# Designing a minibinder for ribosomal RNA small subunit methyltransferase D

Target sequence: MKKPARNPSRAVANGPGQVRVIGGRWRGSKLPVVDSAGLRPTPDRVRETLFNWLAPVIDGAMVLDLFAGSGALGLEALSRGAASAVLVERDPVLAASLLATTQRLQGGHAARVVQADAMHWLPTQPRASFDIAFVDPPFATGLLEPALAGVLPLMRDGAWLHVEGPVDEPVTLPGTWSLHREGRTREVRHALYRHRPVLTAGDGTRAGVDTLPIDPARPDVPDLERFAQ

Starting binder sequence: MSKDKLLRELVRRFKVQLFDFLDENPDKSLEEIEEFVKKRAKKFKKYLKKELGYSDEQIEKAMKKSFLKKFFEYIKEYFKQ

Structure prediction before any mutation:
Amino acid sequence: MKKPARNPSRAVANGPGQVRVIGGRWRGSKLPVVDSAGLRPTPDRVRETLFNWLAPVIDGAMVLDLFAGSGALGLEALSRGAASAVLVERDPVLAASLLATTQRLQGGHAARVVQADAMHWLPTQPRASFDIAFVDPPFATGLLEPALAGVLPLMRDGAWLHVEGPVDEPVTLPGTWSLHREGRTREVRHALYRHRPVLTAGDGTRAGVDTLPIDPARPDVPDLERFAQ
Amino acid sequence: MSKDKLLRELVRRFKVQLFDFLDENPDKSLEEIEEFVKKRAKKFKKYLKKELGYSDEQIEKAMKKSFLKKFFEYIKEYFKQ
Repeated sequence: MKKPARNPSRAVANGPGQVRVIGGRWRGSKLPVVDSAGLRPTPDRVRETLFNWLAPVIDGAMVLDLFAGSGALGLEALSRGAASAVLVERDPVLAASLLATTQRLQGGHAARVVQADAMHWLPTQPRASFDIAFVDPPFATGLLEPALAGVLPLMRDGAWLHVEGPVDEPVTLPGTWSLHREGRTREVRHALYRHRPVLTAGDGTRAGVDTLPIDPARPDVPDLERFAQ
Repeated sequence: MSKDKLLRELVRRFKVQLFDFLDENPDKSLEEIEEFVKKRAKKFKKYLKKELGYSDEQIEKAMKKSFLKKFFEYIKEYFKQ
């Protein structure tokens, strides 16, 4: 007869799934996942595919992780060679956890943790600051469209934008953003867009892909006049 | 802007130009893309050295040898989808 009295397993022993850095210098490092209802990290397979796509452009990139959470996207980017990452997180507990993580990782000072509401933070930032952005707002908050509107001016020419959202919520971007890759799970669409400014129309377009090493439309390069000749 | 910072920006713009070429030329074969990229990289490195005075070592540090390998691997998989 087995009456007993088995102690149930401790209720807090069942946390959410573990998130690890998949590749790069921090490969295998655990990222703390704060247990909160509704939080769902990007699956490892989706993250691996995304960073395989970004492999040729990640080295040296200026990265924005706008809804950072555990930092899985922004920290993966740094692990794979990004020069910097801004990790925006509204929740003070998550932001503190992110900061602690960046302090433990060798070279983690390349991450800048910003405790802020993304919608209030975005308008305060300089234009054309980022090469890669990850926009992964919490589901069912209505934040996706306004976050995209706020992030687009911060992206440099030739930048990459990764968007995660519900499969039934369409994403519309200006024509200077082209869809490069996409995938879906049952509930989540993830997409990678590339920013290509409209080329100067007509035959005045720089046919100079063969003759100019640098796009002369970038005003912050001191030698633009020499390049254009 | 420092000479190193300028070099990093020039390398970034070079990479952007390569992806622009890829996106603007969907009908080109893998071999045509590879030839363009090799030719363009050679011209770009020559420009950095001759017009701007960067050393081979500075250029290698800013545009790591792995970039072209990663780019070619990327376009090979792109064409097999």

Every structure and every change in binding described here is predicted, not measured.

## Trial 1: E9L+R12K

Q: Is E9L+R12K predicted to leave binding better or worse than in the starting design, the first baseline?

A: Worse. On binder helix 1, Glu9 and Arg12 form salt bridges with target Arg156 and Asp131, respectively. Both bridges disappear: Leu9 rests against target Phe227, while Lys12 keeps a hydrogen bond to the backbone of target Asp157. Lost charge pairing is a plausible cause, but neither substitution is isolated.

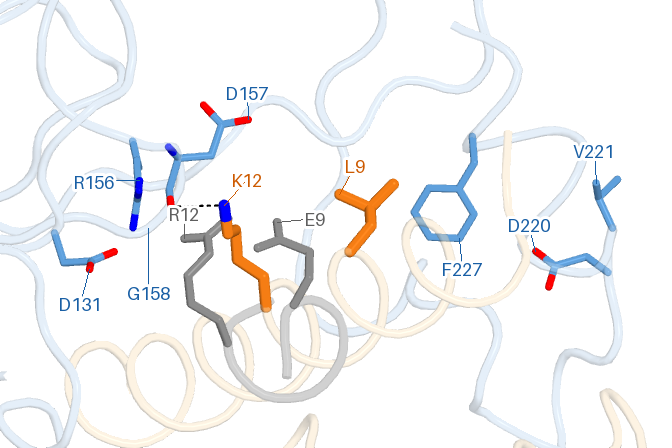
E9L+R12K, with old side chains gray, new ones orange, and target residues including Asp131, Arg156 and Phe227 blue. Dashes in these pictures mark polar contacts in a single prediction; only those that persist from model to model count as bonds in the text.

## Trial 2: K70W

Q: Consider K70W. Does it raise, lower or preserve predicted binding?

A: It lowers it sharply. Lys70, on binder helix 4, lies against target Ala55 and Pro56. Tryptophan keeps only the Ala55 contact and the binder shifts, suggesting that this spot suits a slender, flexible chain better than a bulky ring.

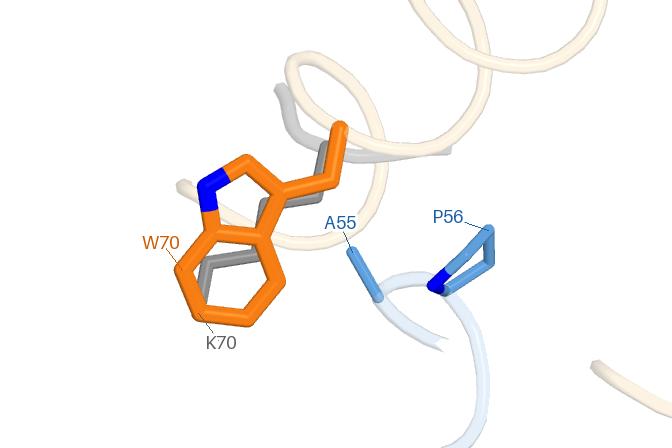
K70W with target Ala55 and Pro56.

## Trial 3: R12W

Q: Is the R12W variant expected to bind more tightly than the baseline?

A: No, less tightly. Binder Trp12 touches target Asp131 and Gly158 and retains the bond to the Asp157 backbone, but cannot form a salt bridge. Extra bulk seems a poor exchange for arginine's charged tip.

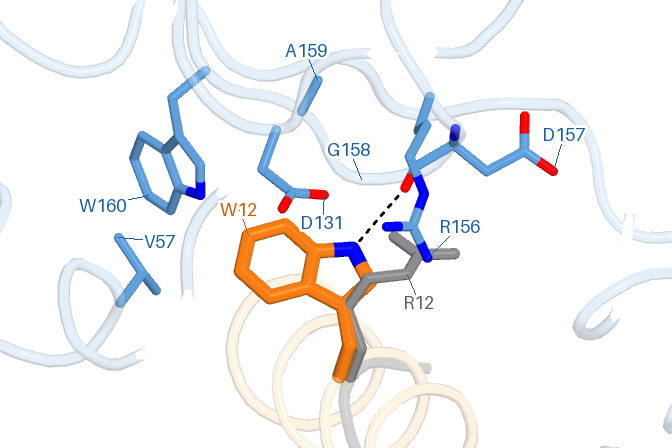
R12W with target Asp131, Asp157 and Gly158.

## Trial 4: F19L+Y74M

Q: Is the F19L+Y74M variant predicted to be the better binder?

A: No, far worse. Binder Phe19, on helix 1, nestles against target Pro56, Val57, Trp160 and Arg194. Binder Tyr74, on helix 4, meets target Trp53, Pro56, His180 and Arg181. Without both rings, the binder cannot be placed reliably. They may anchor the complex, though their separate contributions are unresolved.

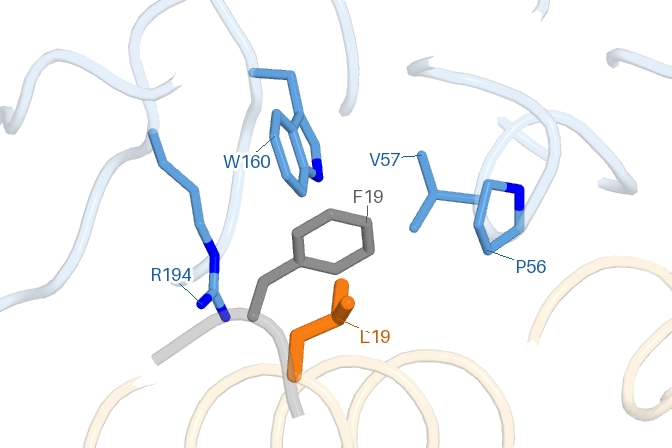
F19L with target Pro56, Val57, Trp160 and Arg194.

## Trial 5: D23T+E24D

Q: Does D23T+E24D give better predicted affinity than the baseline has?

A: No, poorer affinity. On binder helix 1, Asp23 pairs with target Arg194, whereas neutral Thr23 merely leans on target Arg196. Binder Asp24 preserves Glu24's salt bridge to Arg196, so the charge lost at 23 is the likelier cause.

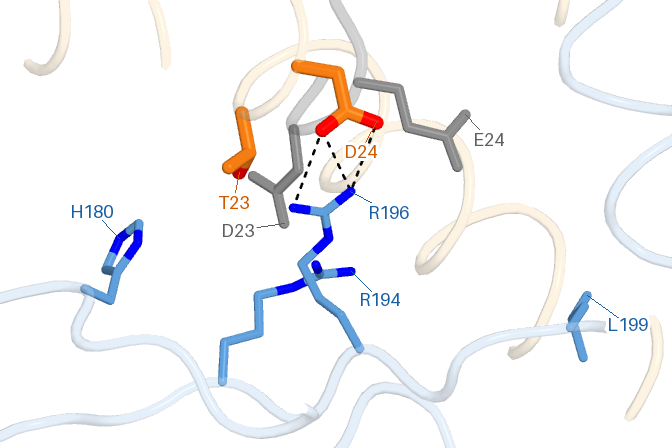
D23T+E24D with target Arg194 and Arg196.

## Trial 6: R12K+D20W

Q: Does R12K+D20W leave modelled binding better or worse?

A: Much worse. Binder Lys12 still pairs with target Asp131 but leaves Arg156 and Asp157 for the Gly60 backbone. Also on helix 1, Trp20 trades a salt bridge with target Arg194 for contact with Pro197, Leu199 and Val209. A large neutral ring probably suits this basic patch poorly, though either substitution could contribute.

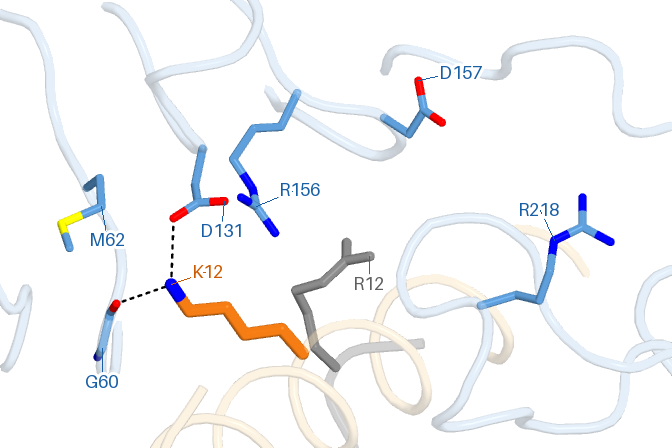
R12K with target Gly60, Asp131, Arg156 and Asp157.

## Trial 7: V16A

Q: Consider V16A. Does predicted binding rise, fall or hold?

A: It falls. On binder helix 1, alanine keeps Val16's backbone hydrogen bond to target Arg194 but no longer touches Gly158. Binder Glu9 also loses its bridge to target Arg156. Valine's branched side chain may help seat the helix.

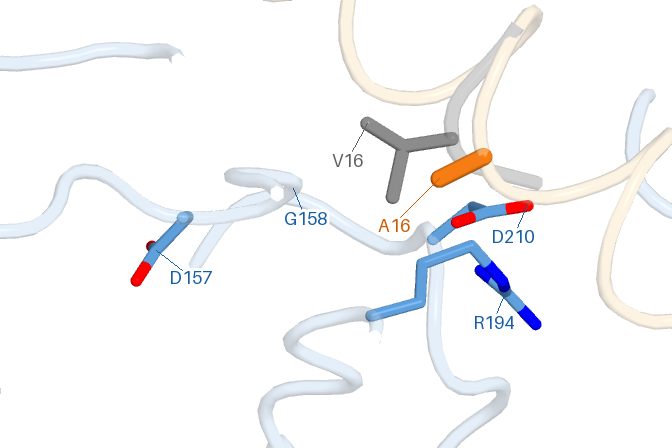
V16A with target Gly158 and Arg194.

## Trial 8: E77D

Q: Is the E77D variant computed to bind more tightly than the baseline?

A: Yes, more tightly. Glu77, on binder helix 4, has no lasting target contact, and the shorter Asp77 only grazes target Trp53 and Arg181. The binder shifts, but these contacts do not explain the gain. E77D joins the baseline.

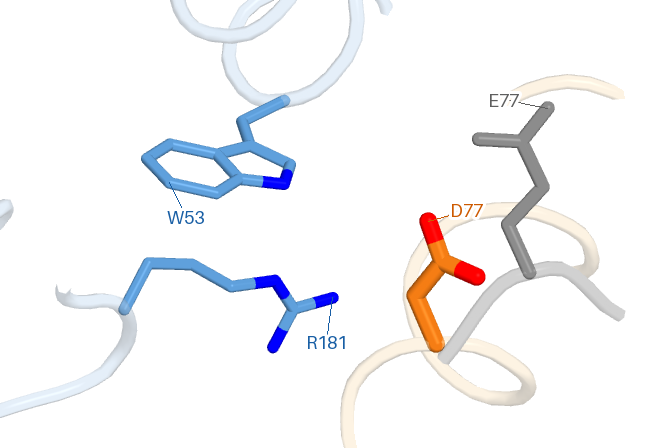
E77D with target Trp53 and Arg181.

## Trial 9: Y74E

Q: Is the Y74E variant predicted to be the better binder?

A: No, worse. Binder Glu74 keeps the hydrogen bond to target His180 and adds a salt bridge to Arg181, but loses tyrosine's contact with Trp160. Binder Val16 and Asp23 also lose hydrogen bonds. A charge pair apparently cannot replace the ring's packing.

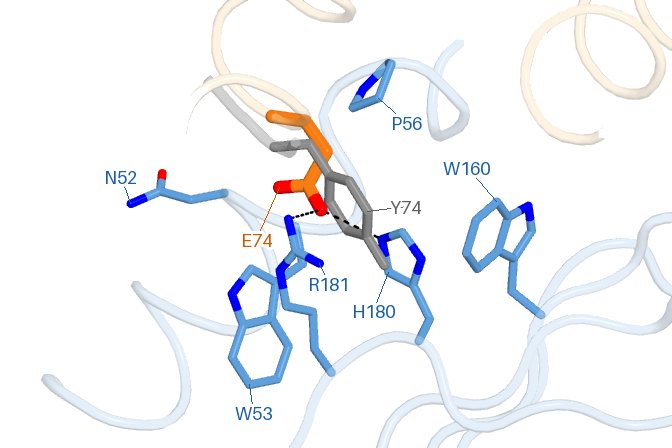
Y74E with target Trp160, His180 and Arg181.

## Trial 10: R13Y+D23S

Q: Does R13Y+D23S improve on the baseline's predicted affinity?

A: No, it is poorer. On binder helix 1, Tyr13 exchanges arginine's contacts with target Leu212 and Ile214 for Pro213 and Phe227. Binder Ser23 touches target Arg196 but gives up aspartate's bonds to His180 and Arg194. As in trial 5, the missing acid is a suspect, though it is not isolated.

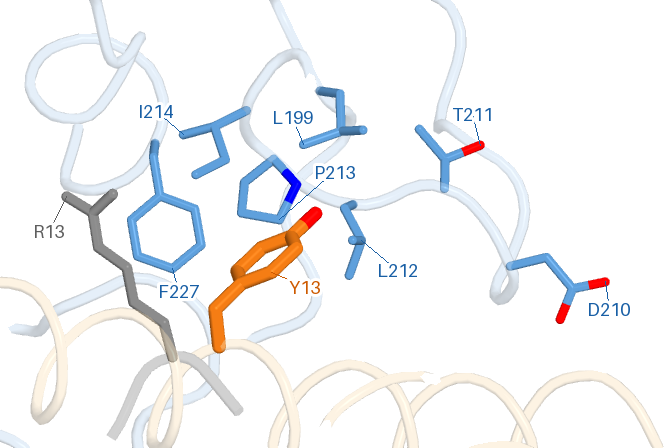
R13Y with target Leu212, Pro213, Ile214 and Phe227.

## Trial 11: K3R+Y74F

Q: Does K3R+Y74F leave predicted binding better or worse?

A: Neither; it looks about equal. Position 3, on binder helix 1, makes no stable target contact either way. Binder Phe74 loses the hydrogen bond to target His180 and the contact with Trp53, but stays against Pro56, Trp160 and Arg181. The ring seems to matter more than the hydroxyl. The baseline is unchanged.

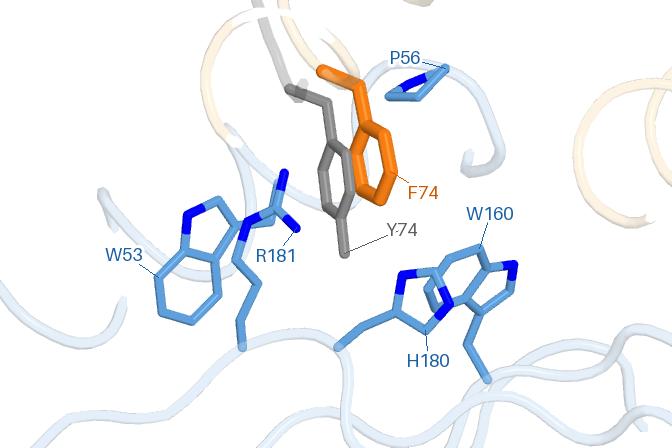
Y74F with target Pro56, Trp160, His180 and Arg181.

## Trial 12: R13Q+Y74M

Q: Consider R13Q+Y74M. Does it raise, lower or preserve computed binding?

A: It lowers it greatly. Binder Gln13 loses arginine's hold on target Leu212 and Ile214, and binder Met74 touches only target Pro56. This fits a preference for a broad, flat ring at 74, although R13Q may share the blame.

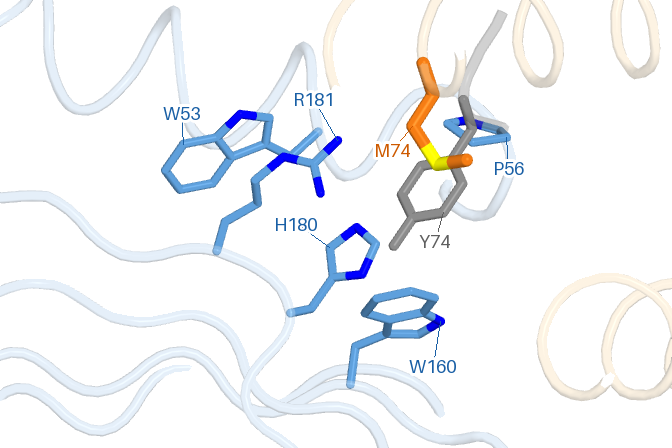
Y74M with target Trp53, Pro56, Trp160 and Arg181.

## Trial 13: E51K+Y78E

Q: Is the E51K+Y78E variant expected to bind more tightly than the baseline?

A: Yes, more tightly. On binder helix 4, Glu78 turns tyrosine's packing against target Arg181 into a salt bridge, and binder Asp77 now pairs with that arginine too. Position 51, on binder helix 2, has no lasting target contact before or after, so the charge pairing is the likelier explanation. Both substitutions enter the baseline.

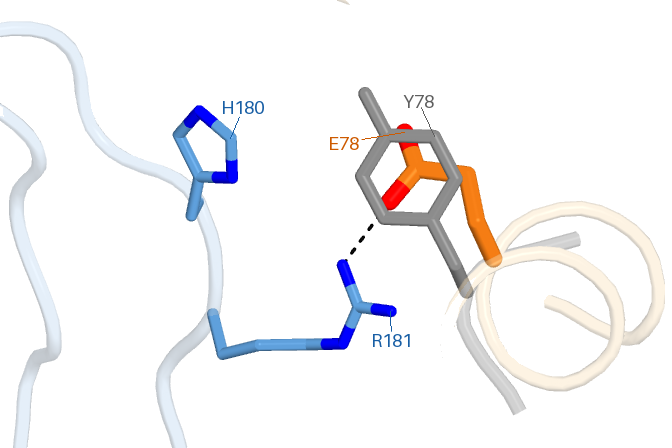
Y78E with target His180 and Arg181.

## Trial 14: D20Q+D77F

Q: Is the D20Q+D77F variant predicted to be the better binder?

A: No, worse. In the baseline, binder Asp20 pairs with target Arg194 and Arg206, and binder Asp77 with target Arg181. Gln20 instead touches target Leu199, while Phe77 just brushes target Trp53 and Arg181. Removing acids from two basic patches probably accounts for the decline.

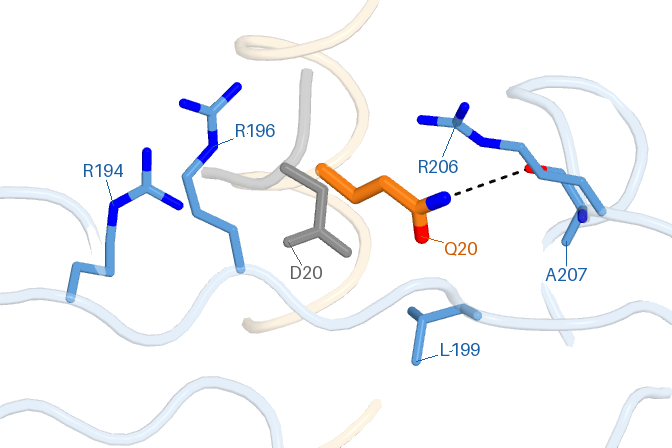
D20Q with target Arg194, Leu199 and Arg206.

## Trial 15: D20N

Q: Does D20N give better predicted affinity than the baseline has?

A: No, about equal. Binder Asn20 replaces aspartate's salt bridges with a hydrogen bond to target Arg194. A short polar side chain may suffice, though new bonds elsewhere, including binder Lys70 to target Asp59, could compensate. The baseline keeps Asp20.

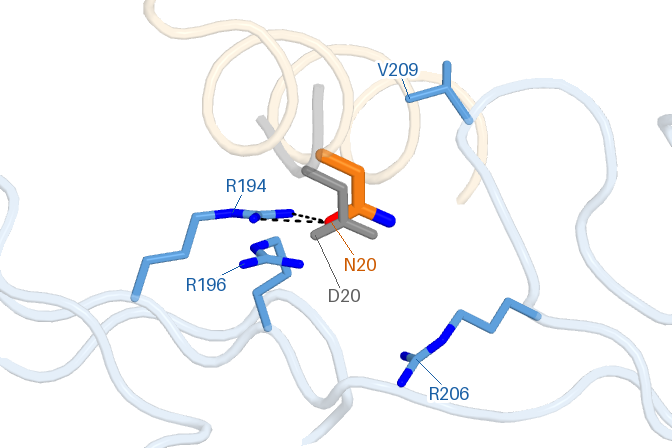
D20N with target Arg194, Arg196 and Arg206.

## Trial 16: D20N+E24D

Q: Does D20N+E24D leave modelled binding better or worse?

A: Neither; it is about the same. Both binder positions lose target Arg206, but Asn20 hydrogen-bonds to target Arg194 and Arg196, and Asp24 keeps the Arg196 salt bridge. Pairing with Arg206 therefore looks dispensable. Neither substitution is kept.

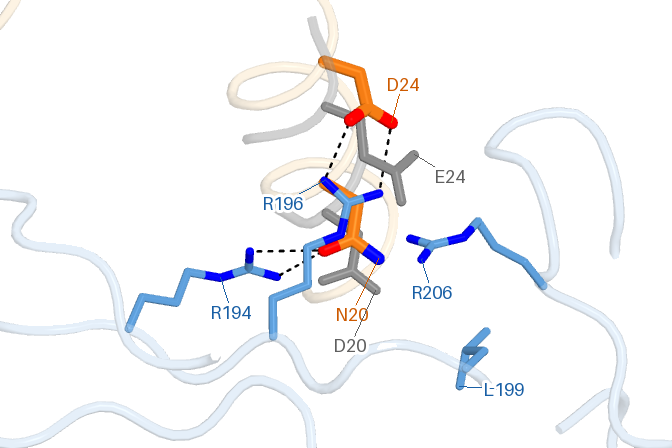
D20N+E24D with target Arg194, Arg196 and Arg206.

## Trial 17: L52K+A62Y

Q: Consider L52K+A62Y. Does it raise, lower or preserve predicted binding?

A: It raises it. On binder helix 3, Ala62 hardly reaches target Asp59, whereas the larger Tyr62 lies against target Gly60, whose lack of a side chain may leave room for a ring. Position 52, on binder helix 2, has no stable target contact either way. As the binder shifts, its Arg8, Arg13 and Tyr47 gain contacts, while Glu78 loses its bridge to target Arg181. Neither substitution can take sole credit, and both are kept.

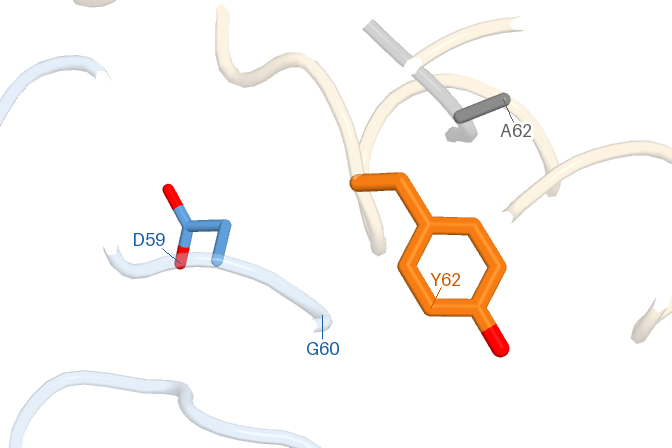
A62Y with target Asp59 and Gly60.

## The best design

The best design carries E51K+L52K+A62Y+E77D+Y78E. It is predicted to bind far better than the starting design, with a confidently modelled interface.

Final binder sequence: MSKDKLLRELVRRFKVQLFDFLDENPDKSLEEIEEFVKKRAKKFKKYLKKKKGYSDEQIEKYMKKSFLKKFFEYIKDEFKQ

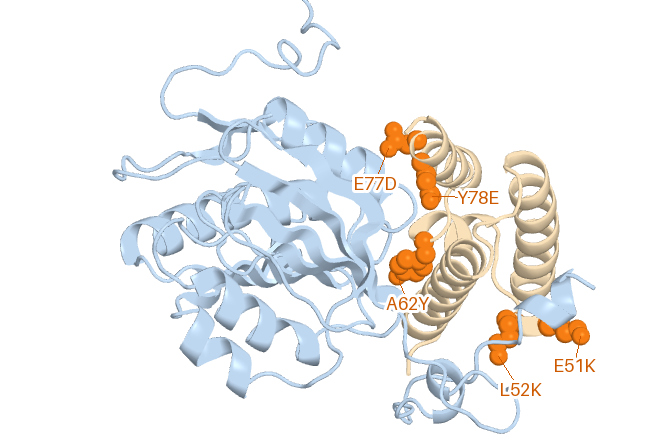
The final complex, with the target pale blue, the binder pale orange and the substituted side chains as orange spheres.

## What this target wants from a binder

The predictions favor aromatic packing around target Pro56 and Trp160: tyrosine or phenylalanine at binder position 74, and probably Phe19, which is never changed alone. They also favor keeping binder Arg12 near target Asp157, Val16 against target Gly158, and Lys70 along target Ala55 and Pro56. Binder Tyr62 may usefully extend the interface.

Around this core, the predictions favor acids facing the target's arginines: binder Asp23 toward Arg194, either acid at 24 near Arg196, and Asp77, perhaps with Glu78, near Arg181. Binder position 20 accepts aspartate or asparagine.

They disfavor tryptophan at binder positions 12 and 70, alanine at 16, and loss of the ring at 74. On evidence from paired substitutions only, they also argue against lysine at 12, larger neutral side chains at 20, and removing the acid at 23.